Fitting a minibinder to protein-L-isoaspartate O-methyltransferase

The site on this bacterial protein-L-isoaspartate O-methyltransferase posed a problem of mixed chemistry. Acidic and basic side chains surrounded a small nonpolar patch, so a binder had to cover that patch while accommodating the charged groups nearby, which are costly to remove from water without a partner. All structures and binding effects described here came from computation alone, with none measured.

Target sequence: MNDIERYKSAREAMVNSYIRGVIRDEHVINAMDKVPRHEFVEDQWRAYAYENRPLPIGSDQTISQPFIVATMTEALKIRPGDRVLEVGTGSGYQAAVLCELGADVYSLEIKPNLAISAKKNLERSGYPEVHVKCADGYSGWEEEAPFDKIIITAAPPTVPRELVHQLGPHGRLVLPLGERNQELMLFYKSKDGLHSEELAEVRFVPMTGKIQEESK

Starting binder, 64 residues: MEELKAIVARLKELQEIFPESRARTGVDWFYEDGPDDIDEDSPEFKRMVRYFKRALERLEARLR

Predicted starting complex, target first:
């Protein structure tokens, strides 16, 4: 079995073992079956790419578990053409999944080496249209706001107010919140205001940068 | 809406020639869920139409 067939088989097994039956949105399931997760990890980790676990990507960061990526994606209810802000590009894998669903993705990464490697991963994996910018995510991406959906892939100490302001009408925002006992949270706007929903217990890396100063 | 329906229908036809096109996920979404509750005057609807137009342009370019 060649590497292409081996990775395709491993990806199908990942989807069948960890995604299907827990994730209900078939479009999210199919996107997870298409995006080549192994292209978003370093060579030493490619053999583990389709296990349901986080993997190191450098700078004390990780690529999130496939199940968590799928859960956050499903919560956003992506439609083709949605403008999506991602805070914490990491490897670029989450951005690729969103892009596969038809999103126009704007992704911020505070660490320069991760921003560079993510752009490379996205280009070689068939997602060169993702907009990657090396920047602190605290203030969002004002020039491109508003966004239909926002995803934050690191745990801030508080919900970033500027990101909520950049969320469009009926928009959805998903992020981990908390210190010791983090909860994956969905926020969504309606005419009646901003609402929230708890999705799952999680453990993400802390969001760094100016958000830490705001919380003090 | 009639323009969007025509674009997506043409995409679906071309996918028989190009079965692994990236637009398949969006086309499947259109027929399975659809934008039934979307305001056709909204920026969101206009961006959706633009997404499918670009997808169609890319596939038609492959026929040449």
């Amino acid at each position: 079995m060649n590497d292409i067939e081996r990775y395709k088989s491993a990806r199908e097994a990942m989807v069948n073992s960890y995604i299907r039956g827990v994730i209900r949105d078939e479009h999210v399931i199919n996107a997870m079956d298409k995006v080549p997760r192994h292209e978003f990890v370093e060579d030493q980790w490619r053999a583990y790419a389709y296990e349901n676990r986080p993997l190191p990507i450098g700078s004390d960061q990780t690529i999130s578990q496939p199940f968590i990526v799928a859960t956050m994606t499903e919560a956003l209810k992506i439609r083709p053409g949605d403008r999506v802000l991602e805070v914490g590009t990491g490897s670029g894998y989450q951005a690729a999944v969103l892009c596969e669903l038809g999103a126009d993705v704007y992704s911020l990464e505070i660490k320069p080496n991760l921003a560079i490697s993510a752009k490379k991963n996205l280009e070689r994996s068939g997602y060169p249209e993702v907009h990657v910018k090396c920047a602190d995510g605290y203030s969002g991406w004002e020039e491109e706001a508003p966004f239909d959906k926002i995803i934050i892939t690191a745990a801030p100490p508080t919900v970033p107010r500027e990101l909520v302001h950049q969320l469009g009408p009926h928009g959805r925002l998903v992020l981990p919140l908390g210190e010791r006992n983090q909860e994956l949270m969905l926020f969504y706007k309606s005419k009646d205001g901003l609402h929230s929903e708890e999705l799952a217990e999680v453990r993400f890396v802390p969001m760094t940068g100016k958000i830490q100063e705001e919380s003090k | 809406m009639e323009e969007l329906k025509a674009i997506v229908a043409r995409l679906k036809e071309l996918q028989e020639i190009f079965p692994e096109s990236r637009a398949r996920t969006g086309v499947d979404w259109f027929y399975e869920d659809g934008p039934d509750d979307i305001d056709e005057d909204s920026p969101e609807f206009k961006r959706m139409v633009r997404y499918f137009k670009r997808a169609l342009e890319r596939l038609e370019a492959r026929l040449r």

In the starting model, the binder's second and third helices faced the target. Binder Trp29, Tyr51 and Phe52 gathered around target Pro80. Binder Arg22 formed salt bridges with target Glu100 and Glu129, and binder Arg47 formed one with target Asp148. Each trial made one substitution in the incumbent, the best design up to that point, and was judged against it.

The first trial, D28L, replaced binder Asp28, a second-helix residue that only grazed target His27. Assessed against the target, the variant showed a predicted loss in affinity. It could not be placed on the target with confidence, so there were no reliable contacts to explain the result. The starting design remained the incumbent.

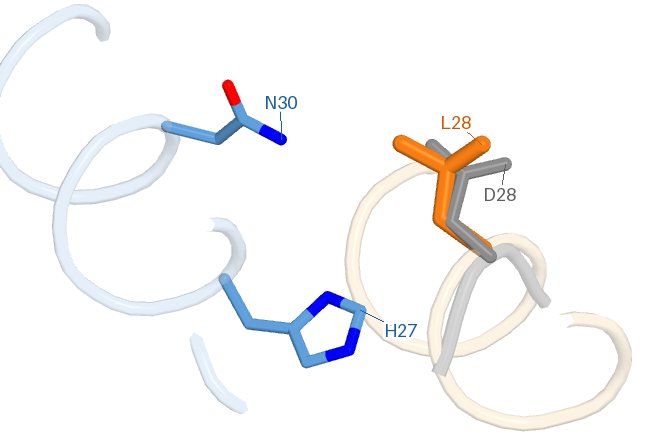
Binder substitution D28L near target His27 and Asn30, with the old side chain in gray, the new one in orange and target residues in blue. Only one of the repeated predictions is pictured each time, with dashes for its possible hydrogen bonds; the text counts only contacts that most of the models share.

Trial 2 made G26A in the same helix, where binder Gly26 had only marginal contact with target Pro80. G26A was expected to improve binding, and it was carried forward. The new methyl group rested on the proline ring, although binder Thr25 lost contact with target Leu101. Alanine probably filled a small nonpolar gap, and because it favors a helix more than glycine does, it may also have steadied this segment.

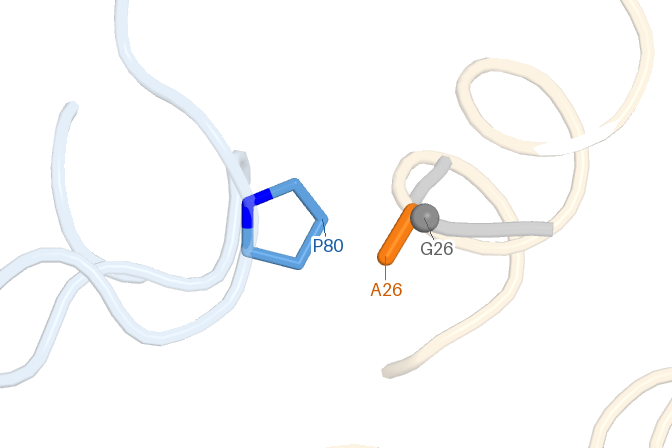
Binder substitution G26A beside target Pro80.

Trial 3, R47K, changed a third-helix arginine that paired with target Asp148 while lying against the similarly charged target Arg83. Once the substitution was made, the modelled interaction was undermined, and arginine was retained. Lysine kept the salt bridge and touched target Gly81 and Arg83. Charge alone thus seemed insufficient: arginine's flat guanidinium group, which can stack on another arginine, may have suited this spot better.

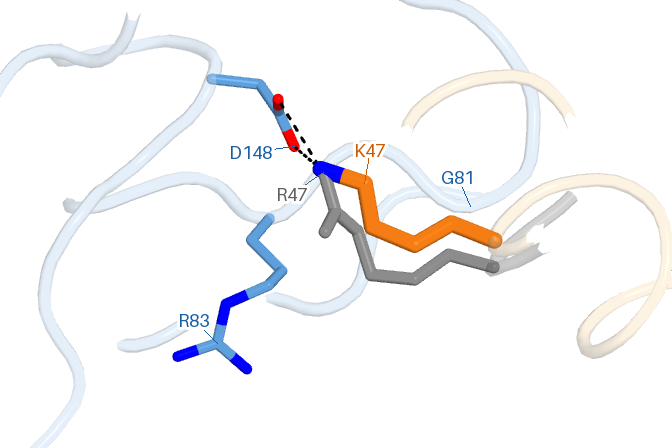
Binder substitution R47K with target Gly81, Arg83 and Asp148.

Trial 4, D33E, lengthened binder Asp33, a second-helix residue hydrogen-bonded to target His27. The computed affinity was essentially unchanged, so the incumbent stayed. Glutamate leaned on His27 and approached the negative charge of target Asp25, while binder Glu32 picked up a hydrogen bond to the histidine. One acid apparently stood in for another.

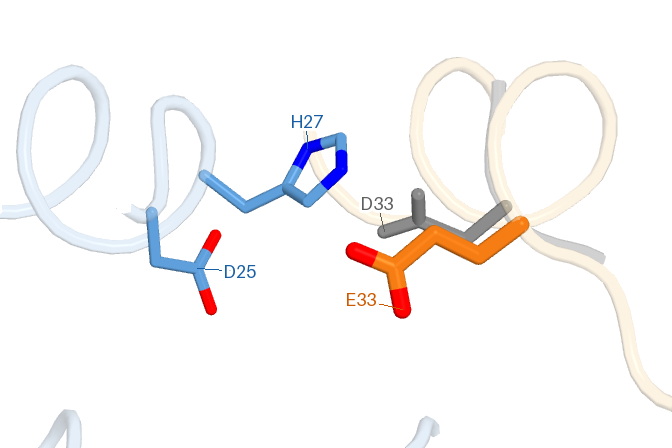
Binder substitution D33E with target Asp25 and His27.

Trial 5, I38N, put a polar amide in place of a binder loop isoleucine that brushed target Arg79. I38N was expected to leave binding as it was, and it was not adopted. Asparagine made no lasting target contact, and binder Glu32 again gained a hydrogen bond to target His27. The isoleucine's faint contact seemed to contribute little in this design.

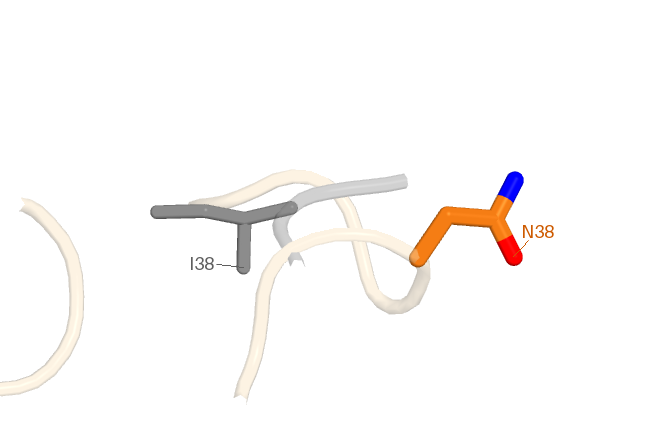
Binder substitution I38N, with the old binder laid onto the new pose and no target residue close enough to draw.

Trial 6 returned to D28L, this time with Ala26 in the binder and Asp28 still just skimming target His27. With leucine in place, the predicted interaction was strengthened, and the variant became the incumbent. Leu28 lay against target Glu26, His27 and Asn30. Binder Thr25 gained contact and a hydrogen bond with Asn30, while binder Glu32 stopped resting on His27.

Leucine plausibly covered the nonpolar parts of these polar side chains, while removing an acid from the neighborhood of target Glu26. The only sequence difference from the first trial was Ala26, which may have seated the helix well enough for leucine to help. A substitution's predicted value can depend on what surrounds it.

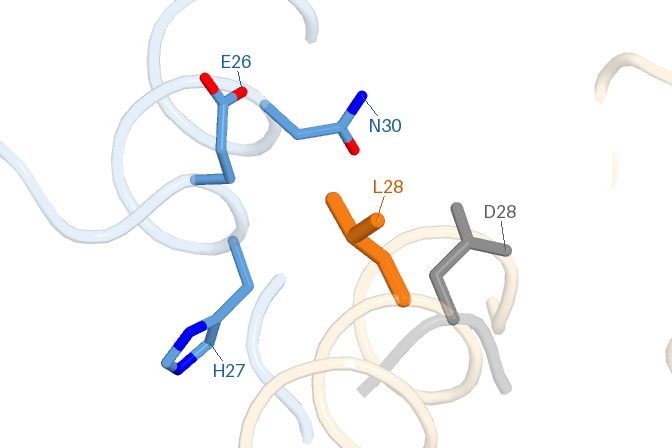
Binder substitution D28L with target Glu26, His27 and Asn30.

Trial 7, E20D, shortened a binder loop glutamate at the fringe of target Lys34. The variant showed no real change in predicted affinity and was set aside. Aspartate was just as peripheral to the lysine, and elsewhere binder Arg47 no longer had its charge close to target Arg83. With so little contact, the length of this acid probably mattered little.

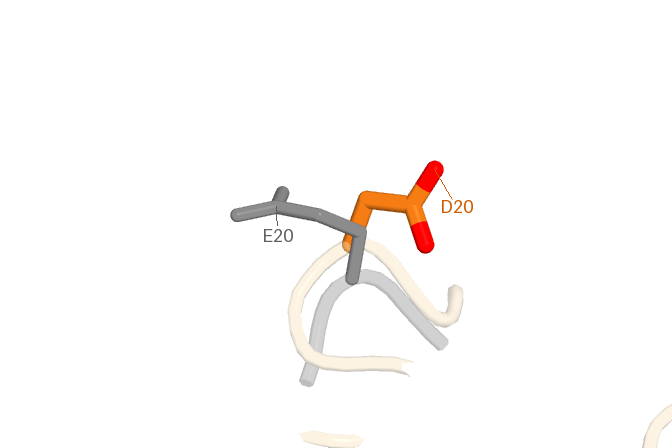
Binder substitution E20D, with no target residue close enough to draw.

Trial 8, R58D, reversed the charge of binder Arg58, a third-helix residue with no persistent target contact. Binding was expected to stay about the same, and the incumbent was kept. Aspartate also stayed clear of the target, although binder Thr25 no longer nestled against target Asn30. The charge was presumably too far from the interface to matter much.

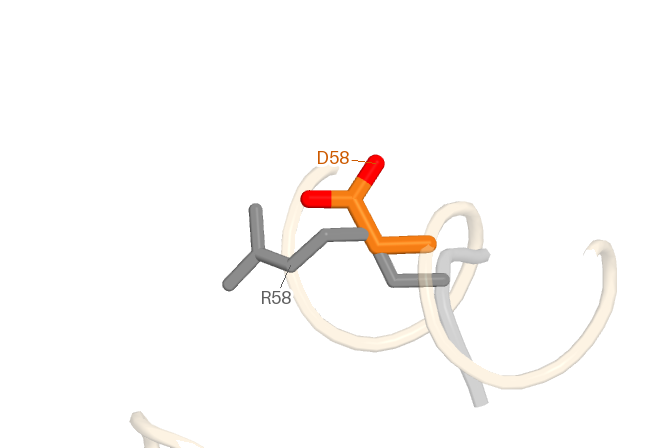
Binder substitution R58D, with no target residue near enough to show.

Trial 9, F18A, removed the aromatic ring of binder Phe18, a loop residue that had no stable contact with the target. Once it was made, the computed interaction was stronger, and this variant took over as incumbent. Alanine did not engage the target either, but nearby binder residues changed partners. Ser21 settled against target Lys34 and hydrogen-bonded to target Glu100, and Arg22 made closer contact with that glutamate. Binder Thr25 gave up its hydrogen bond to Glu100 and its ties to target Asn30. The effect therefore seemed indirect: losing the bulky ring may have let the start of the second helix sit differently.

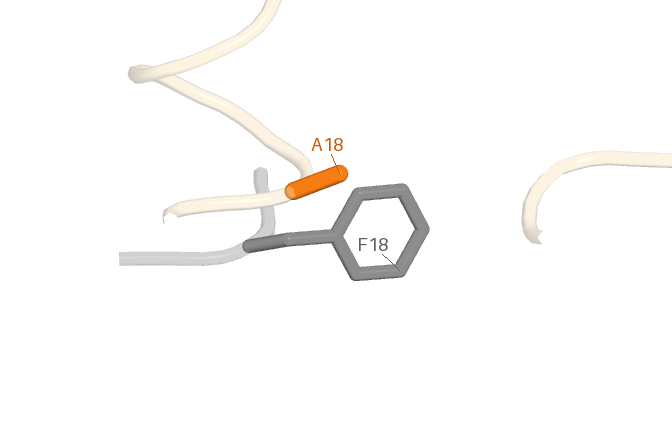
Binder substitution F18A, with no target residue close enough to draw.

Trial 10, Y51F, removed the hydroxyl from binder Tyr51, which lay on target Pro80 and Gly102 from the third helix. The variant had a predicted loss in affinity and was dropped. Phenylalanine touched the same residues, so the contacts did not explain the difference, although the comparison suggested that the hydroxyl had some value.

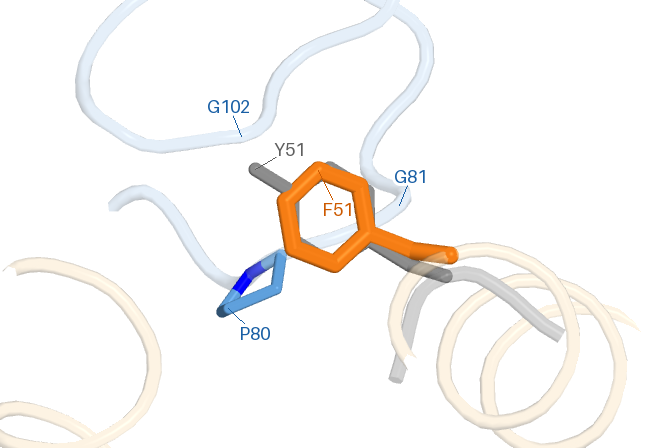
Binder substitution Y51F with target Pro80, Gly81 and Gly102.

Trial 11, L28D, restored the original aspartate where binder Leu28 now rested on target Glu26 and His27. L28D was expected to weaken binding, so leucine stayed. Aspartate scarcely reached His27. Binder Ser21 lost its contacts with target Lys34 and Glu100, and binder Arg22 lost its close fit against Glu100. New contacts from binder Thr25 to target Lys34 and from binder Glu32 to target His27 evidently did not compensate. Leucine appeared to help position the whole helix.

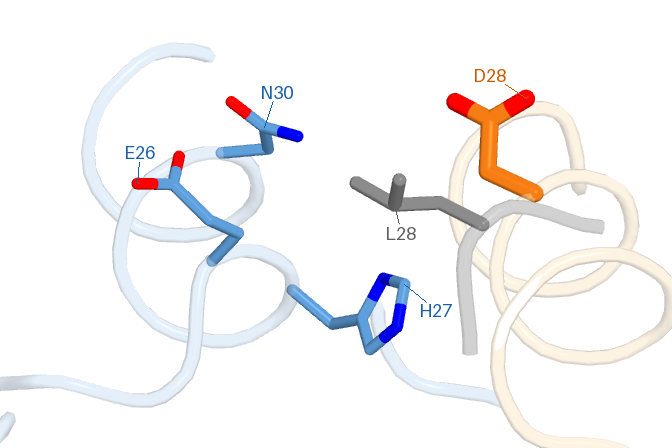
Binder substitution L28D with target Glu26, His27 and Asn30.

Trial 12, D33N, neutralized binder Asp33, which in this incumbent sat near the like charge of target Asp25. With the amide in place, the modelled interaction was severely undermined, and the variant was rejected. No dependable binding arrangement emerged. Relieving a repulsion might have seemed helpful, but glutamate had been tolerated earlier and asparagine was not, suggesting a role for the negative charge that the incumbent's contacts did not reveal.

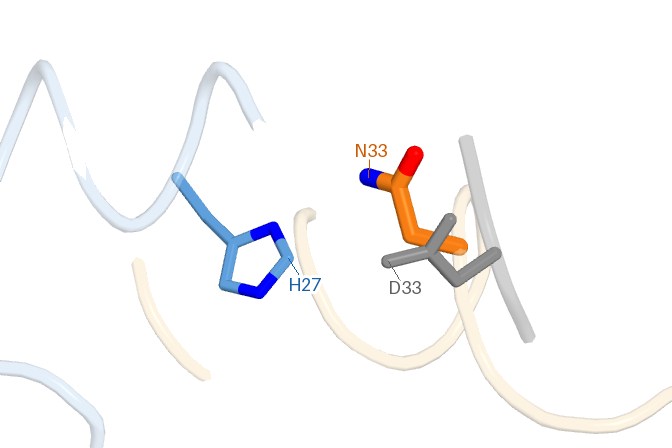
Binder substitution D33N near target His27, with the variant laid onto the earlier design's pose.

Trial 13, I38Q, revisited the binder loop isoleucine that lightly touched target Arg79. The computed affinity fell, and isoleucine was retained. Glutamine met the arginine just as lightly, but binder Leu28 and Glu32 both lost contact with target Glu26. A small shift of the binder may have been responsible. Since asparagine had been neutral in an earlier incumbent, polarity alone was an unconvincing explanation.

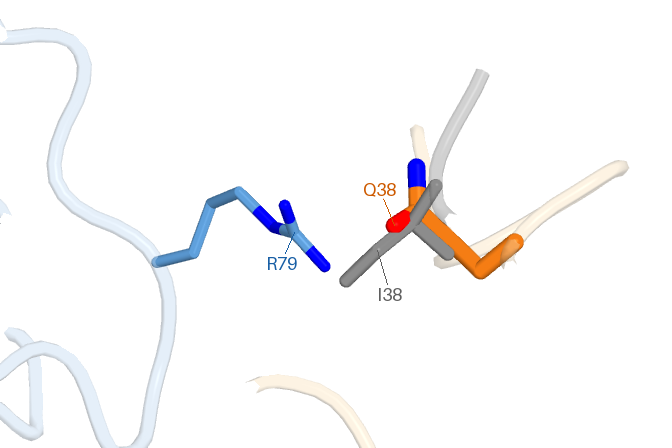
Binder substitution I38Q beside target Arg79.

Trial 14, Y51H, put a smaller, more polar ring in place of binder Tyr51 on target Pro80 and Gly102. Y51H was expected to weaken binding greatly, and the incumbent stood. Histidine kept those contacts, reached target Gly81 and hydrogen-bonded to the Gly102 backbone. However, binder Leu28 came away from target Glu26 and His27, and binder Glu32 from Glu26. The smaller ring may have gained its local contacts by tilting the binder at a cost elsewhere.

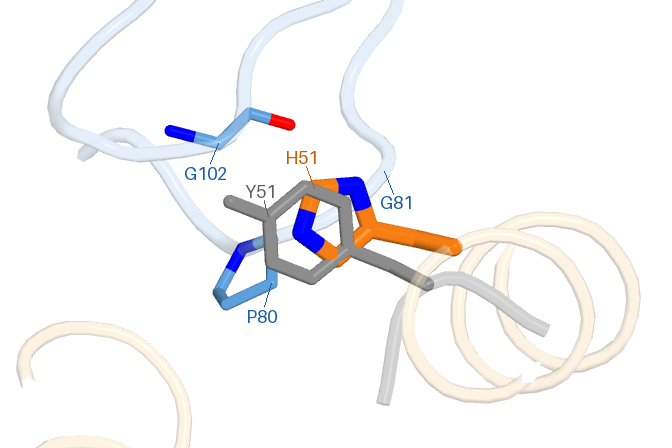
Binder substitution Y51H with target Pro80, Gly81 and Gly102.

Trial 15, S21R, enlarged binder Ser21, the second-helix residue that touched target Lys34 and hydrogen-bonded to target Glu100. Once it was made, the predicted interaction was far weaker, and serine was kept. The variant had no trustworthy placement on the target. Arginine could in principle have paired with Glu100, but it may have been too bulky here, or been repelled by target Lys34 and binder Arg22.

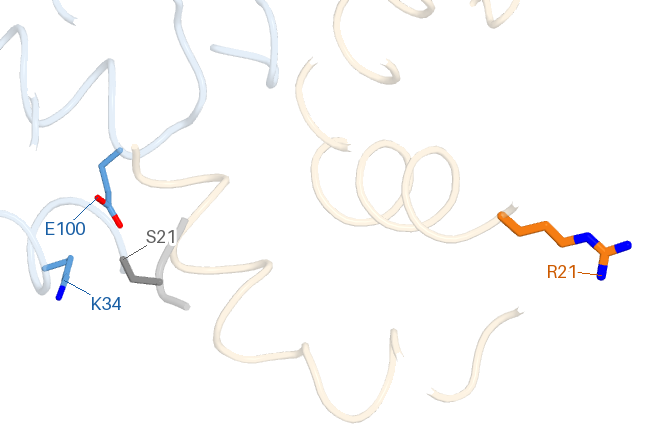
Binder substitution S21R near target Lys34 and Glu100, with the variant laid onto the earlier design's pose.

The best design overall was the one from trial 9, carrying G26A, D28L and F18A. It was predicted to bind far better than the starting design, and its interface was modelled with confidence.

Final binder: MEELKAIVARLKELQEIAPESRARTAVLWFYEDGPDDIDEDSPEFKRMVRYFKRALERLEARLR

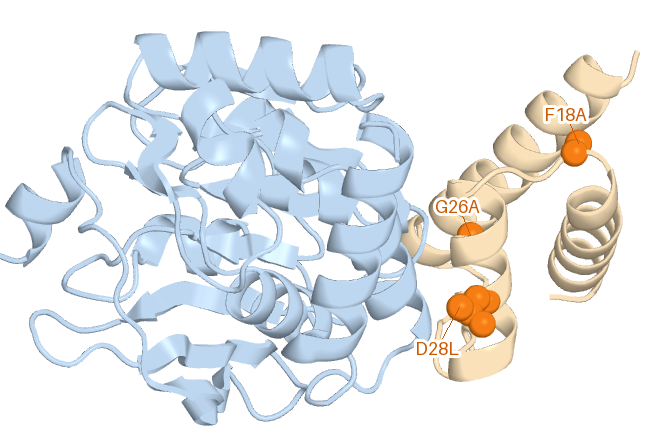
The final complex, with the target in pale blue, the binder in pale orange and the side chains that differ from the start as orange spheres.

For this target, the predictions favored a nonpolar cover over target Pro80, supplied by binder Ala26, Trp29, Tyr51 and Phe52, with Met48 alongside on target Arg79. Tyrosine was preferred to both other rings tried at position 51. With Ala26 present, leucine was favored over aspartate at binder position 28, facing target Glu26 and His27, while alanine at position 18 appeared to help indirectly.

Around this core, the favored design placed binder Arg22 against target Glu100 and Glu129, binder Arg47 against target Asp148, and a small hydrogen-bonding serine at position 21. Trp29, Phe52, Met48 and Arg22 were never varied, so their roles rested on modelled contacts alone. The predictions argued against arginine at binder position 21, lysine at 47, glutamine at 38 and, despite the nearby target acid, replacing the acid at 33 with asparagine. The changes tried at binder positions 20 and 58 made little predicted difference.